# Mutating an antibody against a Bacillota helix-turn-helix domain

Our target is a helix-turn-helix domain from Bacillota.

Target sequence: MNINILKTLMEKENISMYRLSKLSGIENKSIWNIVNNKRKDPQISTVVKIAKALDLTNDEFAELCGYRKDD

Starting antibody Fv, numbered sequentially along each chain: VH: QVQLQQSGPGLVKPSQTLSLTCGISGDSVSNRRYSWNWLRQSPSRGLEWLGRTSLRSIWVNDYAVSMKSRITINPDTSRNQFSLQLNSVTPEDTAVYYCARVPRRYDPSFSEPNFVWGRGTLVTVSS VL: QSVLTQPPSASGTPGQRVTISCSGSSSNIGSSYVNWYQQVPGKPPKLLIYYNNNRLSGVSDRFSGSKSGTSASLAISGLQSEDEADYYCEAFDVSLDAFVFGGGTKLTVL

Computed backbone of the complex, before any changes:
Amino acid sequence: MNINILKTLMEKENISMYRLSKLSGIENKSIWNIVNNKRKDPQISTVVKIAKALDLTNDEFAELCGYRKDD
Amino acid sequence: QVQLQQSGPGLVKPSQTLSLTCGISGDSVSNRRYSWNWLRQSPSRGLEWLGRTSLRSIWVNDYAVSMKSRITINPDTSRNQFSLQLNSVTPEDTAVYYCARVPRRYDPSFSEPNFVWGRGTLVTVSS
Amino acid sequence: QSVLTQPPSASGTPGQRVTISCSGSSSNIGSSYVNWYQQVPGKPPKLLIYYNNNRLSGVSDRFSGSKSGTSASLAISGLQSEDEADYYCEAFDVSLDAFVFGGGTKLTVL
Repeated sequence: MNINILKTLMEKENISMYRLSKLSGIENKSIWNIVNNKRKDPQISTVVKIAKALDLTNDEFAELCGYRKDD
Repeated sequence: QVQLQQSGPGLVKPSQTLSLTCGISGDSVSNRRYSWNWLRQSPSRGLEWLGRTSLRSIWVNDYAVSMKSRITINPDTSRNQFSLQLNSVTPEDTAVYYCARVPRRYDPSFSEPNFVWGRGTLVTVSS
Repeated sequence: QSVLTQPPSASGTPGQRVTISCSGSSSNIGSSYVNWYQQVPGKPPKLLIYYNNNRLSGVSDRFSGSKSGTSASLAISGLQSEDEADYYCEAFDVSLDAFVFGGGTKLTVL
């Protein structure tokens, strides 16, 4: 998961780590570890919960996951 | 053209609940591109953001930390409006209250008018 | 006390340039976009500048916004008598989970 993309999406939405935790159902500590790059490979279910909480488009989800077809 | 119309009592007694309603014309409260906000302004405290409601996959409420214990913001899709309830008011809650439609997220492709404010409602909290 | 710090007043003569500062912290201006509002007496605040430096349509190009670090600035060039108003900065604060405002700057045109 691309942490810089995650931070940018949170900034655009004005969502704190605390709000992301509440919206996603992921514990505060886990969100903090992900955003601060202490947990580098979260499970796909965790990434999907974050993406749903941020209401991402498919293109935004692909960028968050580091997936680009043209690469 | 989007317009916001506020209604509610202008006088509330201490310890009671302040209740205001913001009616929406020209848009839907269910429009996922926007958040529906309450703010207030007083001479002593200036401008304060109180909270918002927005539709994502579900309805989501965000409240200022200072207000969380007392505030409720509810959308009403059937009447196309949203409300503010503030419990246990004191004279310090005396202010002009505003409702506002604000873009839910920044998008460089946004064109105006994306931001809409109500005219304001003076609410006095006094015995 | 406002979370963002603005000078309480500013002044200039017609045709001059005036700058209004807004000082915050890493939890607000340092991690969020800055908006600027104009408020004339008896009316609600009117958004002028959003996302640091974007003018709303219909706002004169005499108004400009900038952000550097934890501070932001609103500049008004070619000052005119109708610019006399209160001006507020706003940003989101991730520690407070809230949009926060400056205390406002009363601009007087001499």

Every structure and effect we discuss is computed, with outcomes judged at the predicted interface rather than measured.

## 1. Light-chain Tyr33 and Asp97

We begin with light-chain Tyr33→His and Asp97→Trp, which are predicted to impair binding. In the baseline, our best design so far, Tyr33 in CDR-L1 rests against target Glu11, and Asp97 in CDR-L3 hydrogen-bonds to target Ser16. Histidine offers less surface, and tryptophan may crowd the serine. The mutant cannot be placed reliably on the target, so these remain inferences.

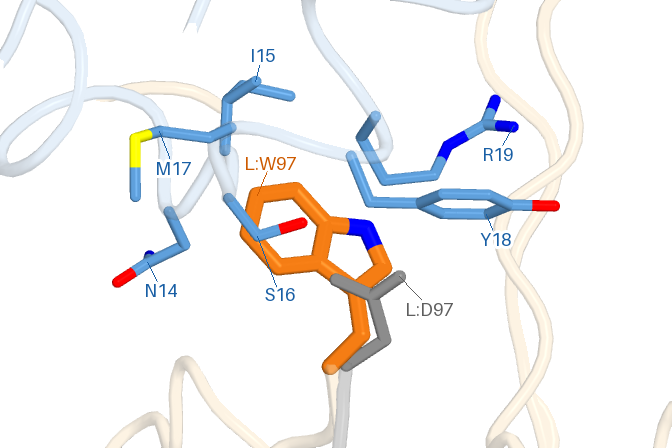
Light-chain Asp97→Trp overlaid on the baseline pose near target Ser16, with the old side chain gray, the new one orange and target residues blue. Here and below, any dashes link polar atoms that lie close in one sampled model; the text counts only contacts that most of the models share.

## 2. Heavy-chain Arg56 and Tyr106

Heavy-chain Arg56→Tyr with Tyr106→Pro gives a large predicted loss. Arg56 in CDR-H2 forms a salt bridge with target Glu13, which neutral tyrosine cannot reproduce. Tyr106 in CDR-H3 only grazes target Lys12. The missing charge is a plausible cause, though the mutant's pose is uncertain.

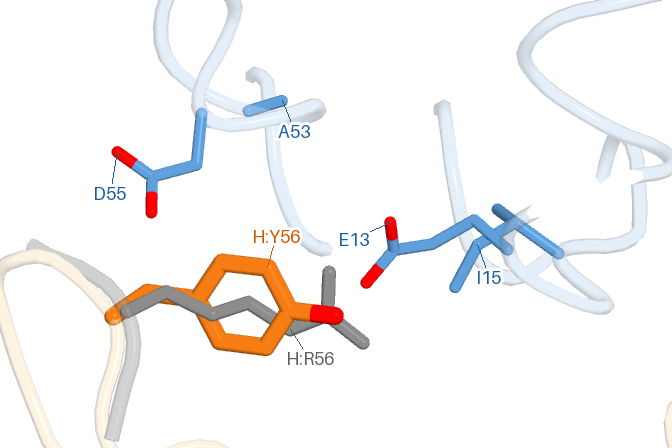
Heavy-chain Arg56→Tyr overlaid on the baseline pose near target Glu13 and Asp55.

## 3. Heavy-chain Ile58 and CDR-L3

Now we combine heavy-chain Ile58→Glu with light-chain Phe92→Pro, Asp97→Asn and Phe99→Tyr. Predicted affinity falls, and no dependable pose emerges. Ile58 has no lasting target contact, but both phenylalanines lie against target Asn14, beside Asp97's bond to Ser16. Proline removes an aromatic face and constrains the backbone, which could unsettle this patch.

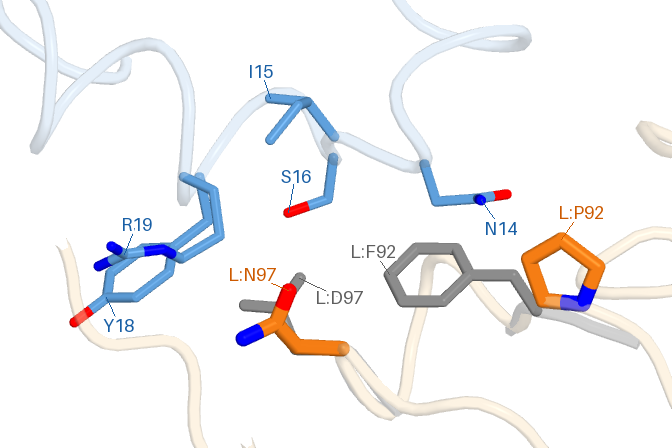
Light-chain Phe92→Pro and Asp97→Asn overlaid on the baseline pose near target Asn14 and Ser16.

## 4. Light-chain Phe92 and Asp97

Light-chain Phe92→Trp and Asp97→Arg bring a predicted loss. Tryptophan may be too big for phenylalanine's place against target Asn14, while arginine reverses the charge beside target Ser16, near the positive Arg19. Without a trustworthy pose, we cannot tell which matters.

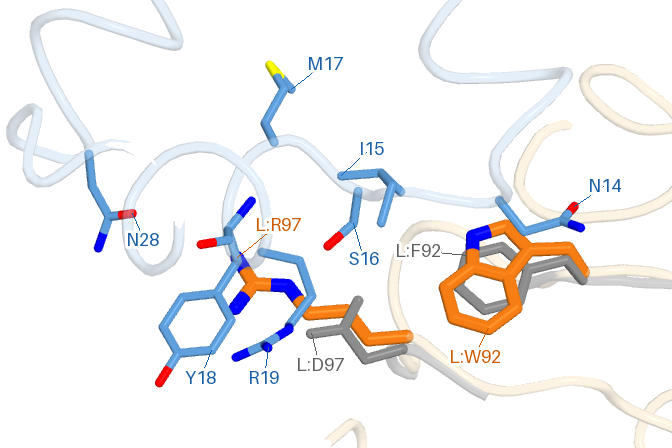
Light-chain Phe92→Trp and Asp97→Arg overlaid on the baseline pose near target Asn14, Ser16 and Arg19.

## 5. Heavy-chain Arg104 and Arg105

With heavy-chain Arg104→His and Arg105→Tyr, predicted affinity falls sharply. Look at what these CDR-H3 arginines do. Arg104 forms salt bridges with target Glu13 and Asp55. Arg105 pairs with target Glu13 and Glu60 and hydrogen-bonds to the backbone of Leu54 and Asp55. The mutant's placement is unresolved, but largely uncharged rings seem poor partners for this acidic patch.

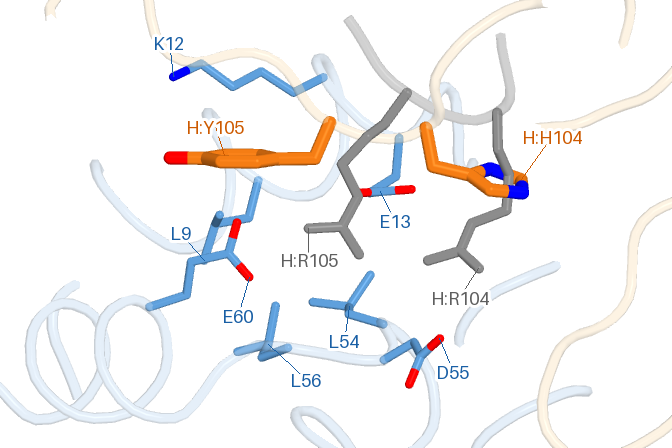
Heavy-chain Arg104→His and Arg105→Tyr near target Glu13, Asp55 and Glu60.

## 6. Heavy-chain arginines

Heavy-chain Arg32→Gln, Arg56→Lys, Arg104→Leu and Arg105→Gly are predicted to impair binding severely. Arg32, in CDR-H1, pairs with target Asp55, so all these arginines serve the same acidic patch. Only the lysine keeps a positive charge. Losing so much charge pairing probably explains why the model finds no convincing pose.

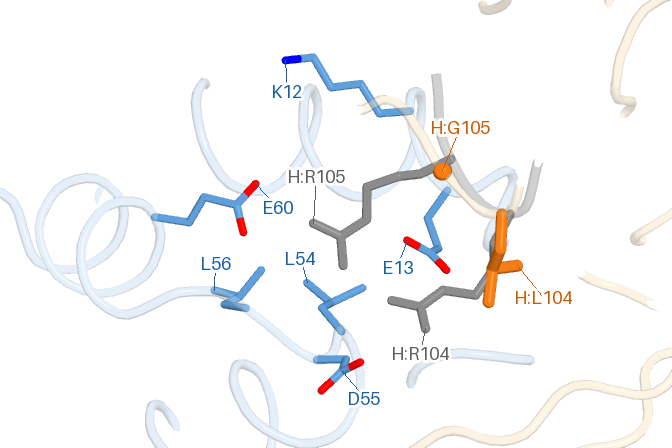
Heavy-chain Arg104→Leu and Arg105→Gly overlaid on the baseline pose near target Glu13, Asp55 and Glu60.

## 7. Heavy-chain arginines and light-chain Ser31

Next come heavy-chain Arg56→Tyr, Arg104→Tyr and Arg105→His, plus light-chain Ser31→Tyr. The result is a predicted loss. Again rings replace the charged partners of target Glu13, Asp55 and Glu60, while Ser31 only brushes target Glu11. The pose is unreliable, and the contacts do not explain why this loss is milder than in mutant 5.

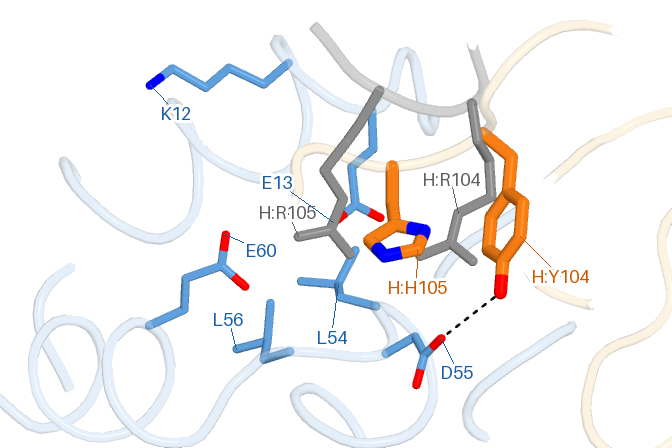
Heavy-chain Arg104→Tyr and Arg105→His near target Glu13, Asp55 and Glu60.

## 8. Heavy-chain Ser111 and light-chain Asp97

Heavy-chain Ser111→Thr and light-chain Asp97→Gly leave predicted binding about unchanged, and we keep the baseline. Position 111 makes no persistent target contact either way. Glycine gives up the hydrogen bond to target Ser16. Meanwhile heavy-chain Val60 shifts from target Leu23 to Arg19, and heavy-chain Arg56 meets Leu23. So the Ser16 bond looks dispensable, at least with these adjustments.

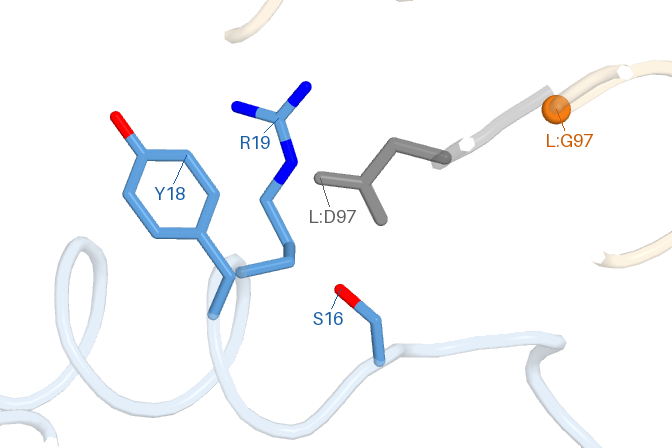
Light-chain Asp97→Gly near target Ser16, Tyr18 and Arg19.

## 9. Light-chain Phe92 and Asp97

For light-chain Phe92→Tyr with Asp97→Arg, predicted affinity falls. Tyrosine adds only a hydroxyl to the ring against target Asn14. Arginine, shared with mutant 4, may bring unwelcome bulk and charge near target Ser16 and Arg19. Neither mutation is tested alone, and the pose is again doubtful.

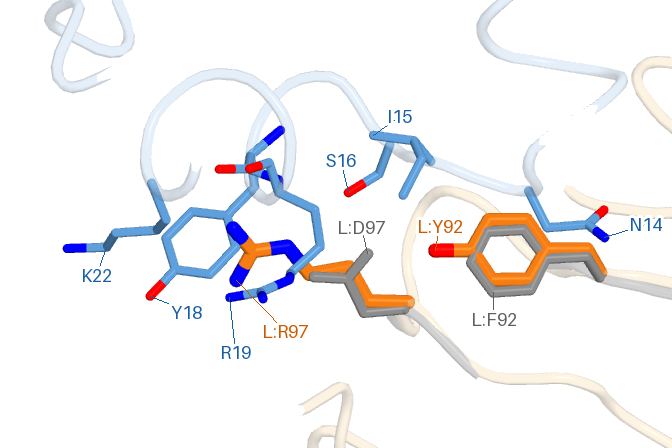
Light-chain Phe92→Tyr and Asp97→Arg overlaid on the baseline pose near target Asn14, Ser16 and Arg19.

## 10. CDR-H2, heavy-chain Arg105 and light-chain Asp97

A large predicted loss follows heavy-chain Ser57→Gln, Val60→Met and Arg105→Tyr with light-chain Asp97→Gln. Ser57 has no regular target partner, Val60 sits against target Leu23, and Asp97 bonds to target Ser16. We have no reliable new pose, but removing Arg105's salt bridges and backbone hydrogen bonds is the leading suspect.

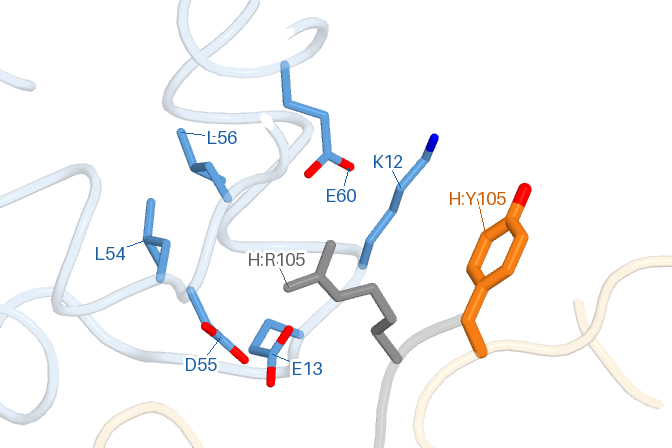
Heavy-chain Arg105→Tyr overlaid on the baseline pose near target Glu13, Asp55 and Glu60.

## 11. CDR-H2 and light-chain Phe92

Heavy-chain Arg52→Leu, Ser57→Lys and Asn61→Leu, with light-chain Phe92→Val, are predicted to impair binding greatly. Arg52 hydrogen-bonds to the backbone of target Asn14, which leucine's side chain cannot do, and valine shrinks Phe92's surface against that same residue. Asn61 bonds to target Arg19 through backbone, so its replacement is harder to judge. The mutant has no settled placement.

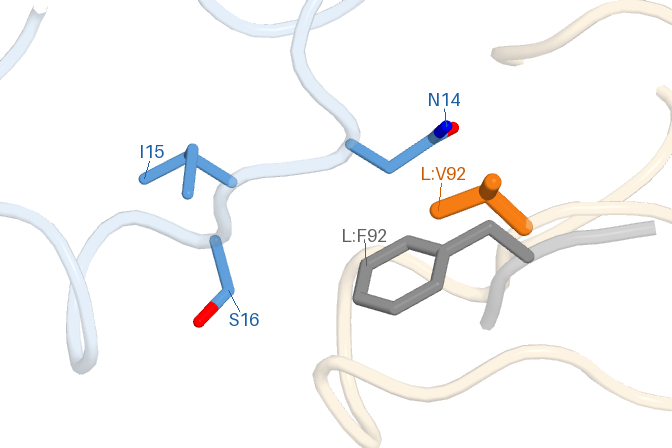
Light-chain Phe92→Val overlaid on the baseline pose near target Asn14, Ile15 and Ser16.

## 12. Heavy-chain Arg52 and Tyr106, light-chain Tyr33 and Phe92

Take heavy-chain Arg52→Trp and Tyr106→Leu together with light-chain Tyr33→His and Phe92→Asp. Predicted affinity falls. Target Asn14 again loses its arginine partner and a neighboring ring, while the ring against target Glu11 gets smaller. These changes could loosen the fit along this stretch, although the model cannot position the mutant with confidence.

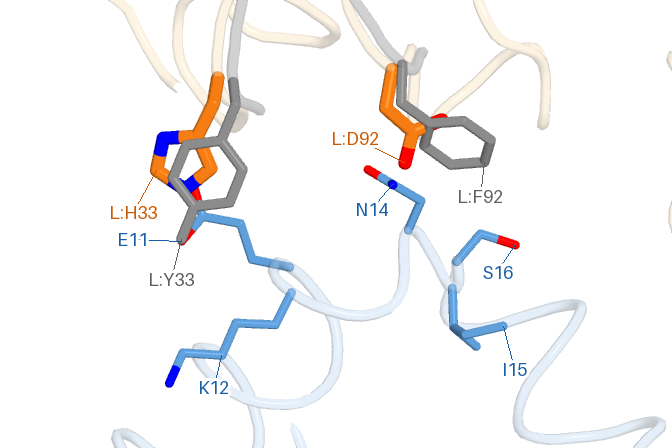
Light-chain Phe92→Asp and Tyr33→His overlaid on the baseline pose near target Glu11 and Asn14.

## 13. Heavy-chain Asn61 and Tyr106, light-chain Ser32 and Phe99

Heavy-chain Asn61→Val and Tyr106→Asp, with light-chain Ser32→Thr and Phe99→Tyr, produce a steep predicted loss. Branched valine might disturb Asn61's backbone bond to target Arg19. Tyr106 and Ser32 only skim target Lys12 and Asn14, respectively, and the new hydroxyl at 99 may not fit beside Asn14. With the pose uncertain, no single cause stands out.

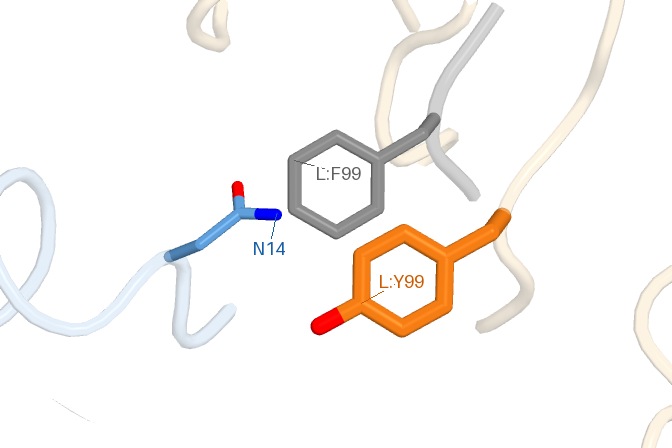
Light-chain Phe99→Tyr beside target Asn14.

## 14. Heavy-chain Ser109 and light-chain Val94

Heavy-chain Ser109→Asn and light-chain Val94→Thr are predicted to improve binding. Position 109 holds no steady contact before or after. In CDR-L3, valine only grazes target Ser16, whereas threonine settles against it, and light-chain Phe92 now also reaches target Ile15. A similarly sized but polar side chain plausibly suits the serine, though the mutations share the credit. Both enter our new baseline.

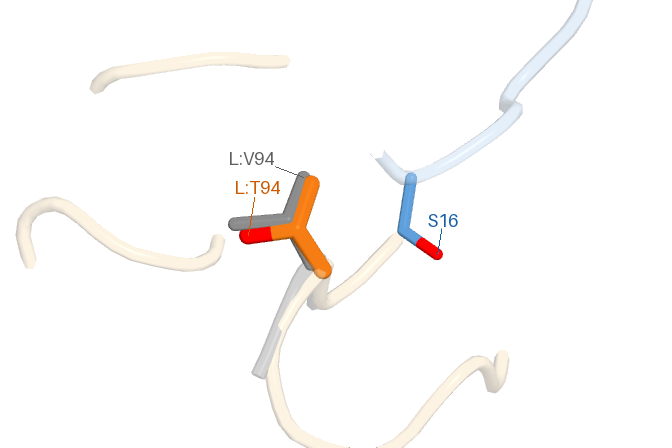
Light-chain Val94→Thr beside target Ser16.

## 15. Light-chain Tyr33 and Phe92

On this baseline, light-chain Tyr33→Arg and Phe92→Val cause a large predicted loss. Tyr33 now lies against target Glu11 and Lys12, and Phe92 against Asn14 and Ile15. Arginine could pair with the glutamate but repel the lysine, and valine has less reach. Losing both rings may be why no credible pose appears.

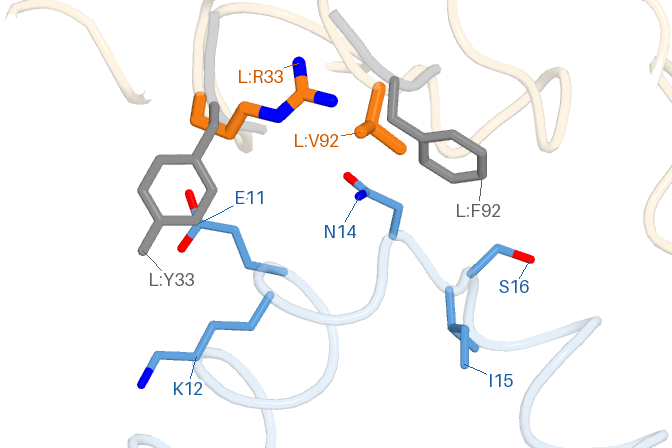
Light-chain Tyr33→Arg and Phe92→Val overlaid on the baseline pose near target Glu11, Lys12, Asn14 and Ile15.

## 16. Heavy-chain Tyr34 and CDR-H3

Heavy-chain Tyr34→Ala, Val102→Asp, Tyr106→Pro and Phe110→Leu give a large predicted gain. Positions 34, 102 and 110 have no sustained target contact in either design. In the baseline, Tyr106 rests against target Lys12 and Asn14 and shares a backbone hydrogen bond with Lys12; proline merely grazes that lysine.

Elsewhere, heavy-chain Ser57 gains a hydrogen bond to target Asp55, and heavy-chain Arg104 gains one to the backbone of target Leu54. Perhaps the loops reshape to meet the acidic patch better. Proline also appeared in mutant 2, so we cannot credit it alone. The whole set joins the baseline.

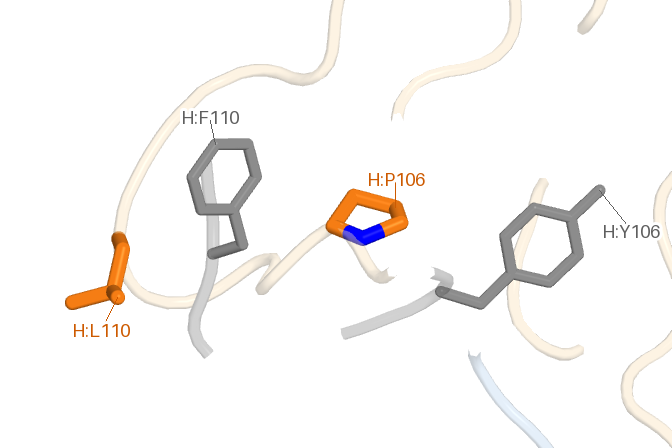
Heavy-chain Tyr106→Pro and Phe110→Leu, with the previous binder overlaid on the new pose and no target residue near enough to draw.

## 17. Light-chain Ser31 and Phe92

With light-chain Ser31→Asp and Phe92→Leu, predicted affinity drops steeply. Aspartate puts a negative charge where serine brushes target Glu11. Leucine stays hydrophobic but lacks the flat face that meets target Asn14 and Ile15. Either could contribute, and the pose is too uncertain to say more.

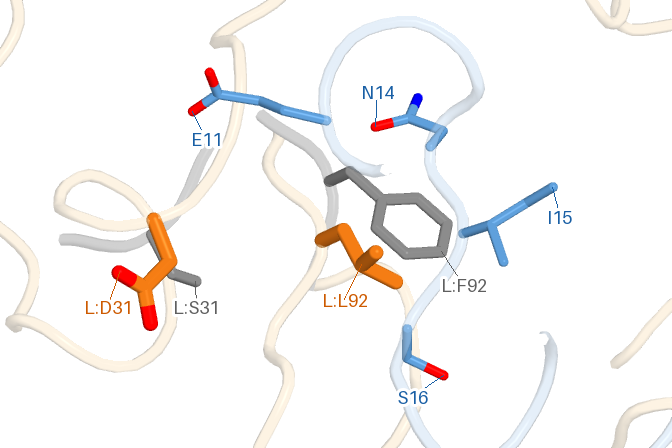
Light-chain Ser31→Asp and Phe92→Leu near target Glu11, Asn14 and Ile15.

## 18. Heavy-chain Ser57 and Arg105

Heavy-chain Ser57→Glu and Arg105→Leu are predicted to impair binding badly. Glutamate replaces the hydrogen-bond partner of target Asp55 with a like charge. Leucine cannot reproduce Arg105's salt bridges to target Glu13 and Glu60 or its bonds to the target backbone. Both probably clash with the patch's chemistry, and no reliable pose remains.

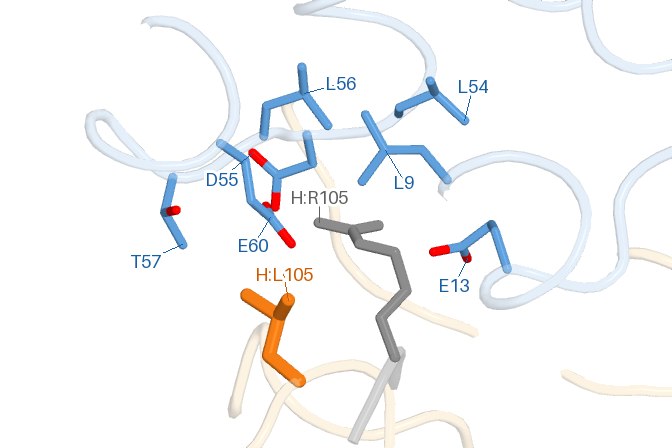
Heavy-chain Ser57→Glu is not shown in this close-up of Arg105→Leu, overlaid on the baseline pose near target Glu13, Asp55 and Glu60.

## What this target wants

Mutant 16 is our best design, with a confidently modelled interface and a large predicted gain over the start. It carries heavy-chain Tyr34→Ala, Val102→Asp, Tyr106→Pro, Ser109→Asn and Phe110→Leu, and light-chain Val94→Thr.

Final sequence: VH: QVQLQQSGPGLVKPSQTLSLTCGISGDSVSNRRASWNWLRQSPSRGLEWLGRTSLRSIWVNDYAVSMKSRITINPDTSRNQFSLQLNSVTPEDTAVYYCARDPRRPDPNLSEPNFVWGRGTLVTVSS VL: QSVLTQPPSASGTPGQRVTISCSGSSSNIGSSYVNWYQQVPGKPPKLLIYYNNNRLSGVSDRFSGSKSGTSASLAISGLQSEDEADYYCEAFDTSLDAFVFGGGTKLTVL

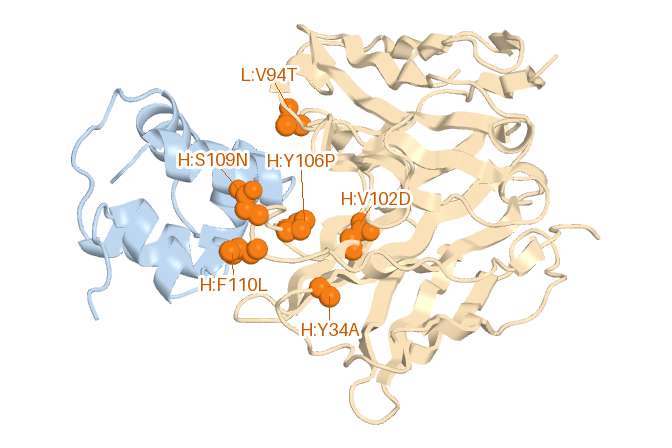
The final complex, with the target pale blue, the binder pale orange and side chains that differ from the start as orange spheres.

The predictions favor positive, hydrogen-bonding side chains facing target Glu13, Asp55 and Glu60. Heavy-chain Arg32, Arg56, Arg104 and Arg105 supply them, supported by Ser57's small hydroxyl. Heavy-chain Arg52 bonds to the backbone of target Glu13 and Asn14. Farther along, heavy-chain Val60 gives target Leu23 a hydrophobic partner, while Asn61 and the acidic framework residue Asp62 hold target Arg19.

On the light chain, they favor aromatic faces: Tyr33 against target Glu11 and Lys12, Tyr51 against Lys12, Phe92 against Asn14 and Ile15, and Phe99 against Asn14. Small polar Thr94 appears to suit target Ser16, while Asp97's hydrogen bond seems optional.

Every mutant here carries several mutations, so individual preferences remain inferences. Still, the predictions argue against removing those arginines, placing acid beside target Asp55, replacing light-chain Tyr33 or Phe92, or adding bulk at light-chain position 97. They favor keeping the main contacts and varying the loop residues around them.